Interviewer: Which surface does the binder cover on this target, a helix-turn-helix domain-containing protein from Mucilaginibacter?

Designer: A largely helical face, where hydrophobic side chains lie beside a small polar turn and several positive charges. The structures and outcomes here are computed predictions, so experiments might tell a different story.

Interviewer: The target sequence is: MAIEIITKDDLEAFRKTLLNDIQALLINNRPETKEWLRCADVRKLLKVSTATVQNLRMTGKLKSHKVGGIHFYRLADVESMISGKTL

The starting minibinder, our first reference, is: SDLWTEYDLNDGTSYTNRYEYDESTNTLYHELFGEYMKIPYEDFKAIIKVLSDDEFIVYEPDPDDPNKIEVYLYERVQ

Folding the sequences together gives this model.
């Protein structure tokens, strides 16, 4: 009959693995950030009026996706404008 | 000064920026990310009411709800 002995190294490896697994679960269970914005959301992020948001869309400076008569905007595209990569 | 405060009268928020309204062309100019934007209000079916040299109101249709009007008050910073 073989006796199994847990070393300090075995406990440390288990601890690291467990912490990594917990971190992965926490990342996967985080509430998703709002990826899709409506005009009102864009207005508040850019601090502009409704007419300005529409102008950005119509001139092609901000891409929109029309669903059911409503324009939606990707958060990433709006953030890119804020960072100065498009305008 | 060319600084004005825009008040959103629907939600009570405000923002101060470099604005210029040209009544002769019905066009708002404002700064966004270091550039002047040109917003010709006729293209957006906006209605503008000039109250004084230092104050005007803009009524804009809500693009997401045809029965809702957005209302902005612009006041020159003294």
């Amino acid at each position: 009959m073989a006796i199994e002995i847990i070393t300090k190294d075995d406990l440390e490896a288990f601890r690291k693995t467990l912490l990594n697994d917990i971190q992965a679960l926490l990342i996967n269970n985080r509430p998703e950030t709002k990826e899709w914005l409506r005009c009102a959301d864009v207005r508040k992020l850019l601090k502009v009026s409704t007419a300005t948001v529409q102008n950005l869309r119509m001139t092609g400076k901000l891409k929109s996706h029309k669903v059911g008569g409503i324009h939606f905007y990707r958060l990433a595209d709006v953030e890119s404008m804020i960072s100065g990569k498009t305008l | 000064s060319d600084l004005w405060t825009e008040y959103d009268l629907n939600d009570g928020t405000s923002y101060t920026n470099r604005y210029e309204y040209d009544e002769s062309t019905n066009t708002l100019y404002h700064e966004l990310f270091g550039e002047y934007m040109k917003i010709p209000y006729e293209d957006f079916k906006a209605i503008i009411k000039v109250l004084s040299d230092d104050e005007f109101i803009v009524y804009e249709p809500d693009p997401d709800d045809p029965n809702k009007i957005e209302v902005y008050l612009y006041e020159r910073v003294q």

All mutations are in the binder. What happens with Phe44Gly + Glu60Gln?

Designer: Phe44 rests on target Ala51, Gln54 and Asn55, and Glu60 hydrogen-bonds to the backbone of that same Ala51. The mutant scores below the reference and has no reliable pose. Losing the ring or the charge could be responsible.

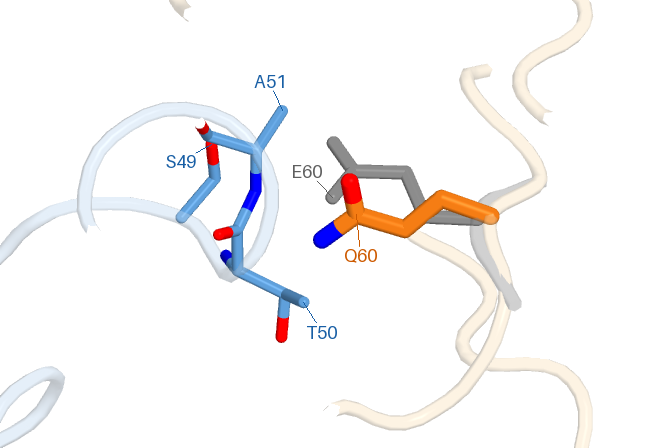
Glu60Gln overlaid on the reference pose near target Ser49, Thr50 and Ala51, with the old side chain gray, the new one orange and target residues blue. Dashes in these pictures mark polar contacts in a single prediction; the text counts only contacts that most of the models share.

Interviewer: And Leu32Val + Glu60Gln?

Designer: Leu32 touches target Val48, while Glu60 holds the target backbone. This pair is predicted to weaken binding greatly, and its placement is uncertain. Valine may be too short, although both mutants so far also lose the glutamate.

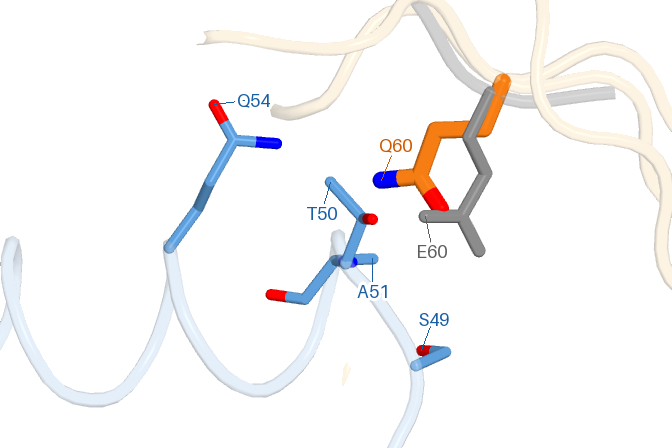
Glu60Gln overlaid on the reference pose near target Ser49, Thr50, Ala51 and Gln54.

Interviewer: What about Leu32Phe + Glu70Phe?

Designer: Leu32 again starts against target Val48, and Glu70 only grazes target Arg43 and Thr50. The mutant scores above the reference and replaces it. Phe32 reaches target Leu46, Val48, Leu56 and Met81, while Phe70 lies against target Ala40, Arg43 and Thr50. Filling the hydrophobic patch probably helps, but either ring could contribute.

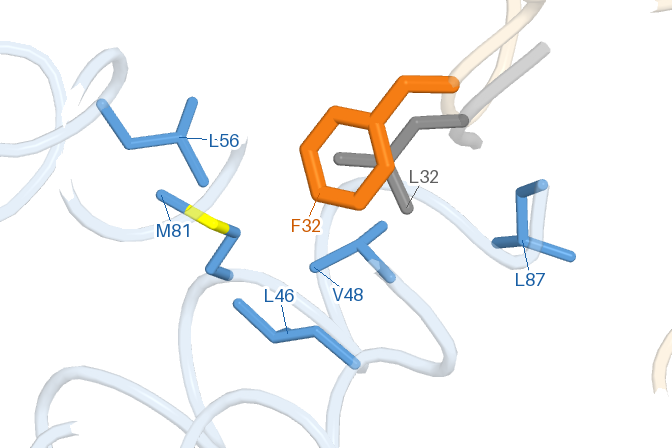
Leu32Phe among target Leu46, Val48, Leu56 and Met81.

Interviewer: How does Phe44Glu + Tyr72Leu fare?

Designer: Phe44 covers the target helix around Ala51, and Tyr72 touches target Ser49 and hydrogen-bonds to the Thr50 backbone. The result scores far below the reference, with no dependable pose. Glutamate may suit that packing site poorly, and leucine lacks tyrosine's hydroxyl.

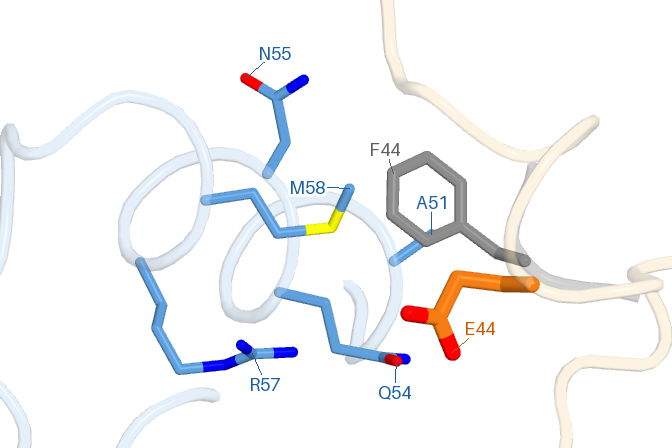
Phe44Glu overlaid on the reference pose near target Ala51, Gln54, Asn55 and Met58.

Interviewer: What comes of Phe33Tyr + Phe70Ala?

Designer: Phe33 leans on target Lys85, and Phe70 on target Ala40, Arg43 and Thr50. Together the mutations are predicted to weaken binding sharply. Tyr33 touches target Ile82 instead, Ala70 makes no lasting contact, and binder Glu60 loses hydrogen bonds to target Ser49 and Thr50. A loosened hold on that turn may be the cost.

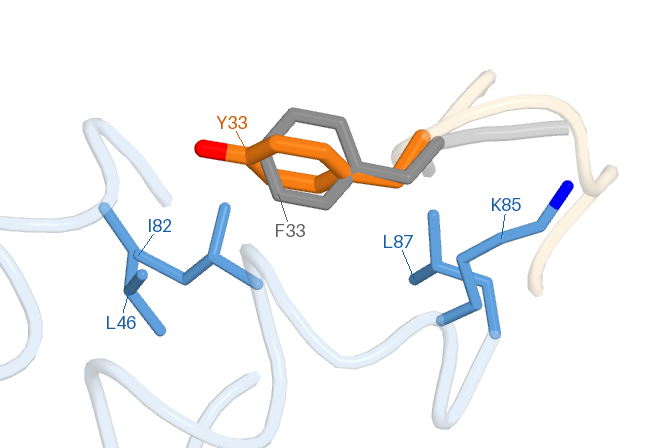
Phe33Tyr near target Leu46, Ile82, Lys85 and Leu87.

Interviewer: And Phe33Asn + Pro61Leu?

Designer: Phe33 meets target Lys85, while Pro61 just brushes target Thr50. This mutant scores well below the reference and cannot be placed reliably. Asparagine gives up nonpolar surface, and removing proline might alter the strand carrying binder Glu60.

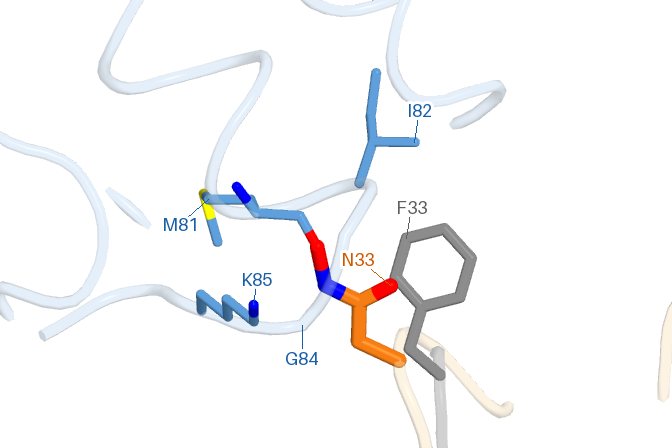
Phe33Asn near target Met81, Ile82 and Lys85.

Interviewer: What does Asp62Ile + Tyr72His do?

Designer: Asp62 has no consistent target contact, whereas Tyr72 engages target Ser49 and Thr50. The pair is predicted to weaken binding considerably, leaving the pose unresolved. Histidine may not reach as far as tyrosine, or isoleucine may disturb the binder's loop.

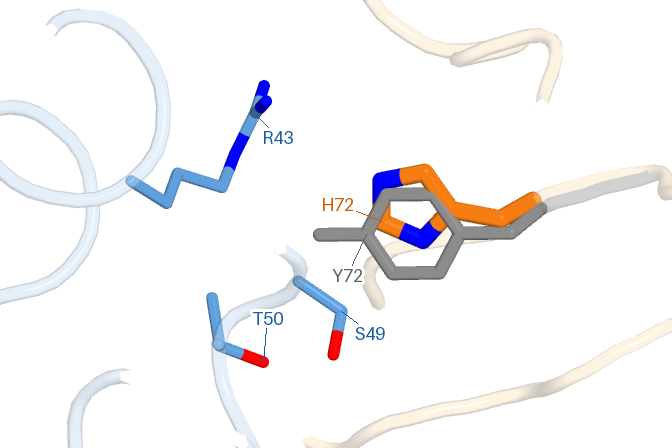
Tyr72His overlaid on the reference pose near target Arg43, Ser49 and Thr50.

Interviewer: How about Ile39Leu + Tyr72Arg?

Designer: Ile39 nestles against target Ala51, Thr52 and Asn55, and Tyr72 against target Ser49 and Thr50. It scores far below the reference, without a trustworthy pose. Leucine branches differently, and arginine could be repelled by target Arg43.

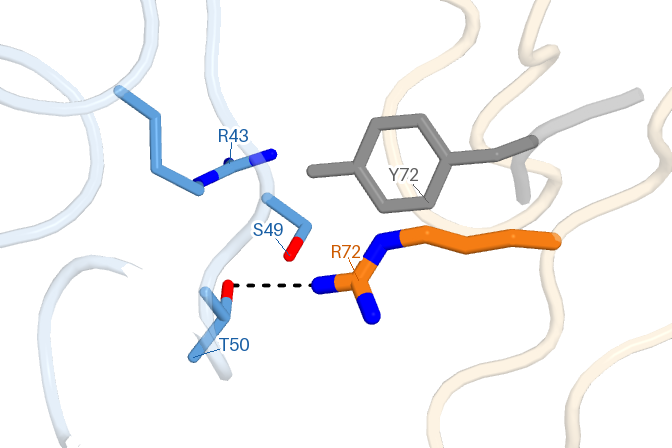
Tyr72Arg near target Arg43, Ser49 and Thr50.

Interviewer: What happens with Asp8Asn + Phe70Asp?

Designer: Asp8 forms a salt bridge with target Arg43, and Phe70 covers target Ala40, Arg43 and Thr50. The combination is predicted to strengthen binding and becomes the reference. Asn8 only skims the arginine, while Asp70 hydrogen-bonds to target Thr50. That bond may compensate for the lost contacts, so neither the bridge nor the ring seems essential.

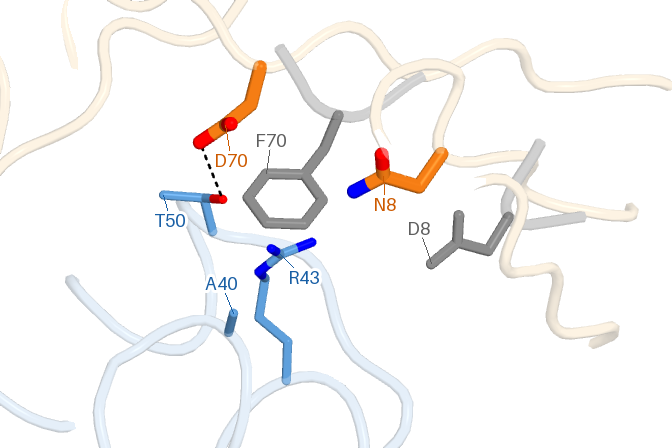
Phe70Asp and Asp8Asn with target Ala40, Arg43 and Thr50.

Interviewer: And Met37Leu + Asp43Ile?

Designer: Met37 rests on target Leu56, and Asp43 has no regular partner. The mutant scores above the reference, so both mutations carry forward. Leu37 lightly touches target Thr52, Leu56 and Lys61, and Ile43 grazes target Met58. Those contacts explain little. The benefit may be indirect, as binder Glu35 gains a salt bridge with target Lys61, the binder's Lys38 backbone bonds to target Asn55, and binder Glu60 regains the target's Thr50 backbone.

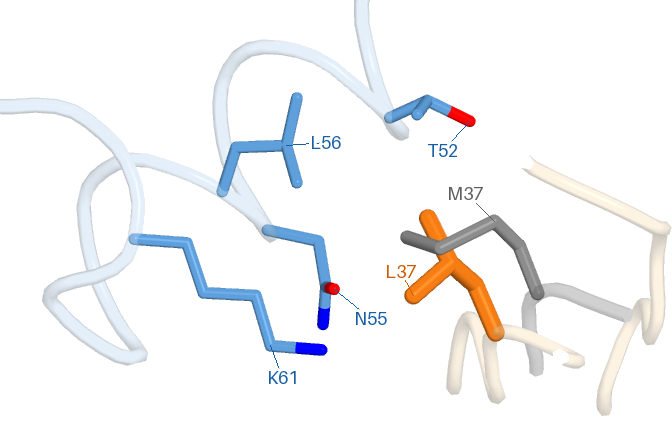
Met37Leu near target Thr52, Asn55, Leu56 and Lys61.

Interviewer: How does Tyr19Phe + Phe33Tyr turn out?

Designer: Tyr19 makes no sustained target contact, and Phe33 now lies against target Ile82 and Lys85. The exchange is predicted to weaken binding substantially, and no reliable pose emerges. The added hydroxyl may fit poorly, or the deleted one may support the binder's fold.

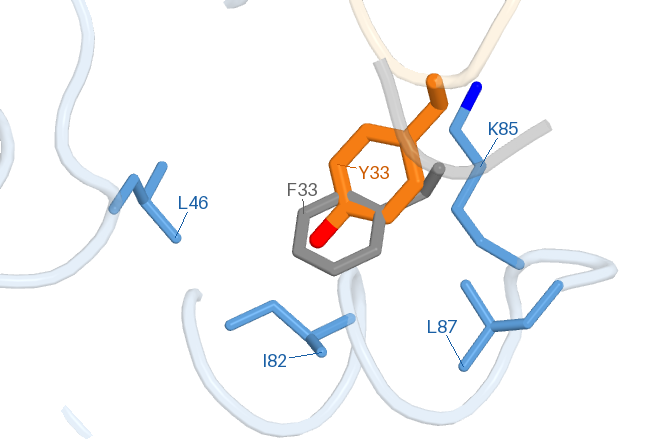
Phe33Tyr near target Leu46, Ile82, Lys85 and Leu87.

Interviewer: What about Phe33Tyr + Ile39Leu?

Designer: Phe33 touches target Ile82 and Lys85, and Ile39 spans target Ala51, Thr52 and Asn55. This one scores far below the reference. Tyr33 keeps its partners and adds target Leu87, but Leu39 retains only target Asn55. Binder Asp64 and Tyr72 also lose backbone bonds to the target, suggesting that the binder sits differently.

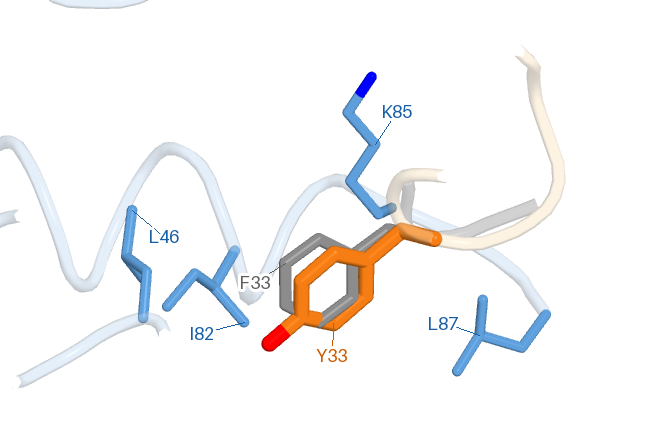
Phe33Tyr beside target Ile82, Lys85 and Leu87.

Interviewer: And Phe33Tyr + Tyr72Trp?

Designer: Phe33 has the same partners, while Tyr72 now hydrogen-bonds to target Arg43 and Thr50 and touches Ser49. Here the mutations are predicted to weaken binding greatly. Tyr33 keeps only target Ile82. Trp72 lies against target Arg43 and Ser49 without those hydrogen bonds, and binder Glu60 loses the target's Thr50 and Ala51 backbone. The larger ring may disrupt this network, though Tyr33 could share the blame.

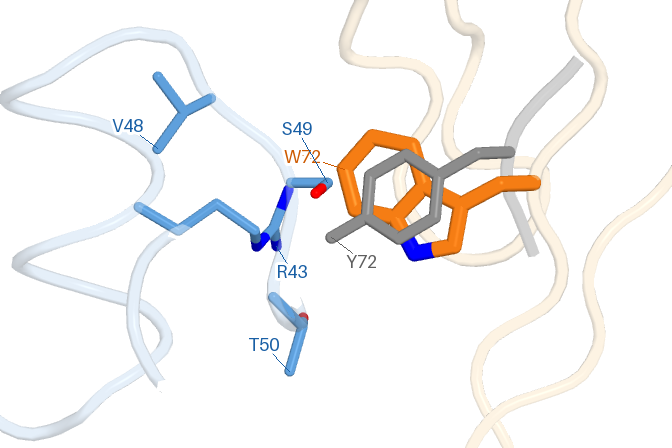
Tyr72Trp near target Arg43, Val48, Ser49 and Thr50.

Interviewer: What comes of Tyr15Phe + Asp64Tyr?

Designer: Tyr15 lies along target Lys47, and Asp64 touches target Ile70 and hydrogen-bonds to target His71. The mutant scores well below the reference, with an uncertain pose. A bulky tyrosine probably cannot reproduce aspartate's short-range bonds, but Tyr15's missing hydroxyl may matter too.

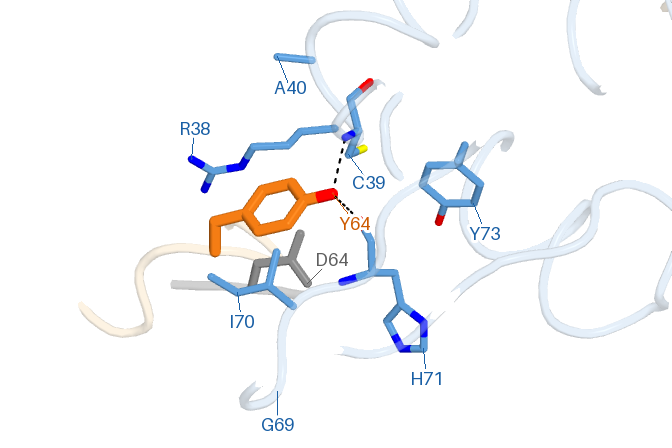
Asp64Tyr near target Arg38, Cys39, Ile70 and His71.

Interviewer: How does Asn8Asp + Leu37Met fare?

Designer: Asn8 skims target Arg43, and Leu37 brushes target Thr52, Leu56 and Lys61. Restoring both starting residues is predicted to weaken binding markedly. Asp8 recovers its salt bridge and Met37 its contact with target Leu56, yet binder Lys38 loses its bond to target Asn55, and binder Glu60 its bond to the target's Thr50 backbone. Those bonds arrived in the mutant that introduced Leu37, hinting that leucine helps seat the binder.

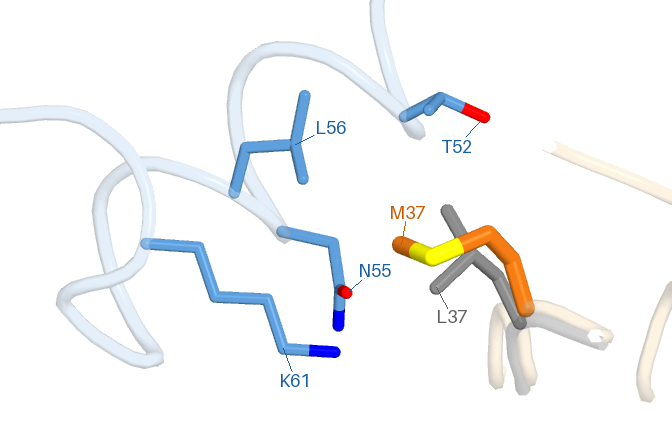
Leu37Met near target Thr52, Asn55, Leu56 and Lys61.

Interviewer: And Glu6Lys + Asp11Ala?

Designer: Glu6 is only just in contact with target Val48 and Ser49, as is Asp11 with target Arg43 and Lys44. The mutant scores far below the reference and lacks a reliable pose. Such faint contacts hardly explain that, but removing two acids and adding lysine may be unfavorable beside a positive surface.

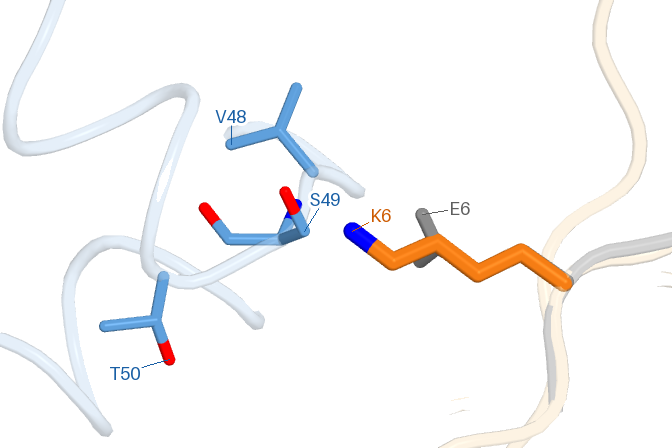
Glu6Lys overlaid on the reference pose near target Val48, Ser49 and Thr50.

Interviewer: Which design is best overall?

Designer: The one carrying Asp8Asn + Leu32Phe + Met37Leu + Asp43Ile + Glu70Asp. It scores far above the start, with a confidently predicted interface. Its sequence is: SDLWTEYNLNDGTSYTNRYEYDESTNTLYHEFFGEYLKIPYEIFKAIIKVLSDDEFIVYEPDPDDPNKIDVYLYERVQ

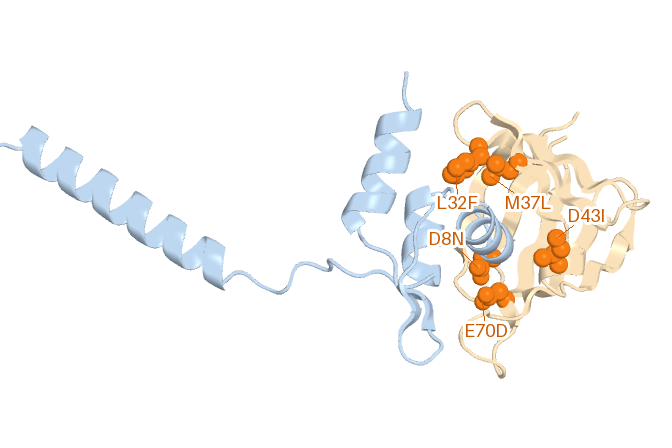
The final complex, with the target pale blue, the binder pale orange and side chains that differ from the start as orange spheres.

Interviewer: What does this target want from a binder?

Designer: The predictions favor nonpolar packing beside a precise polar network. Binder Phe32 covers the target's Leu46, Val48, Leu56 and Met81 patch, Phe33 meets target Ile82 and Lys85, and binder Ile39 and Phe44 flank the helix bearing target Asn55, with Leu37 preferred nearby. Around target Thr50 and Thr52, they favor hydrogen bonding from binder His30, Glu60, Asp70 and Tyr72. Binder Asp64 holds target His71, Glu35 pairs with target Lys61 and Lys85, and Tyr15 lies on target Lys47.

Because mutations come in pairs, individual effects remain inferences. Still, the predictions argue against replacing binder Tyr72, Phe44, Glu60 or Asp64, putting tyrosine at 33 or leucine at 39, or adding positive charge near the target's Arg43.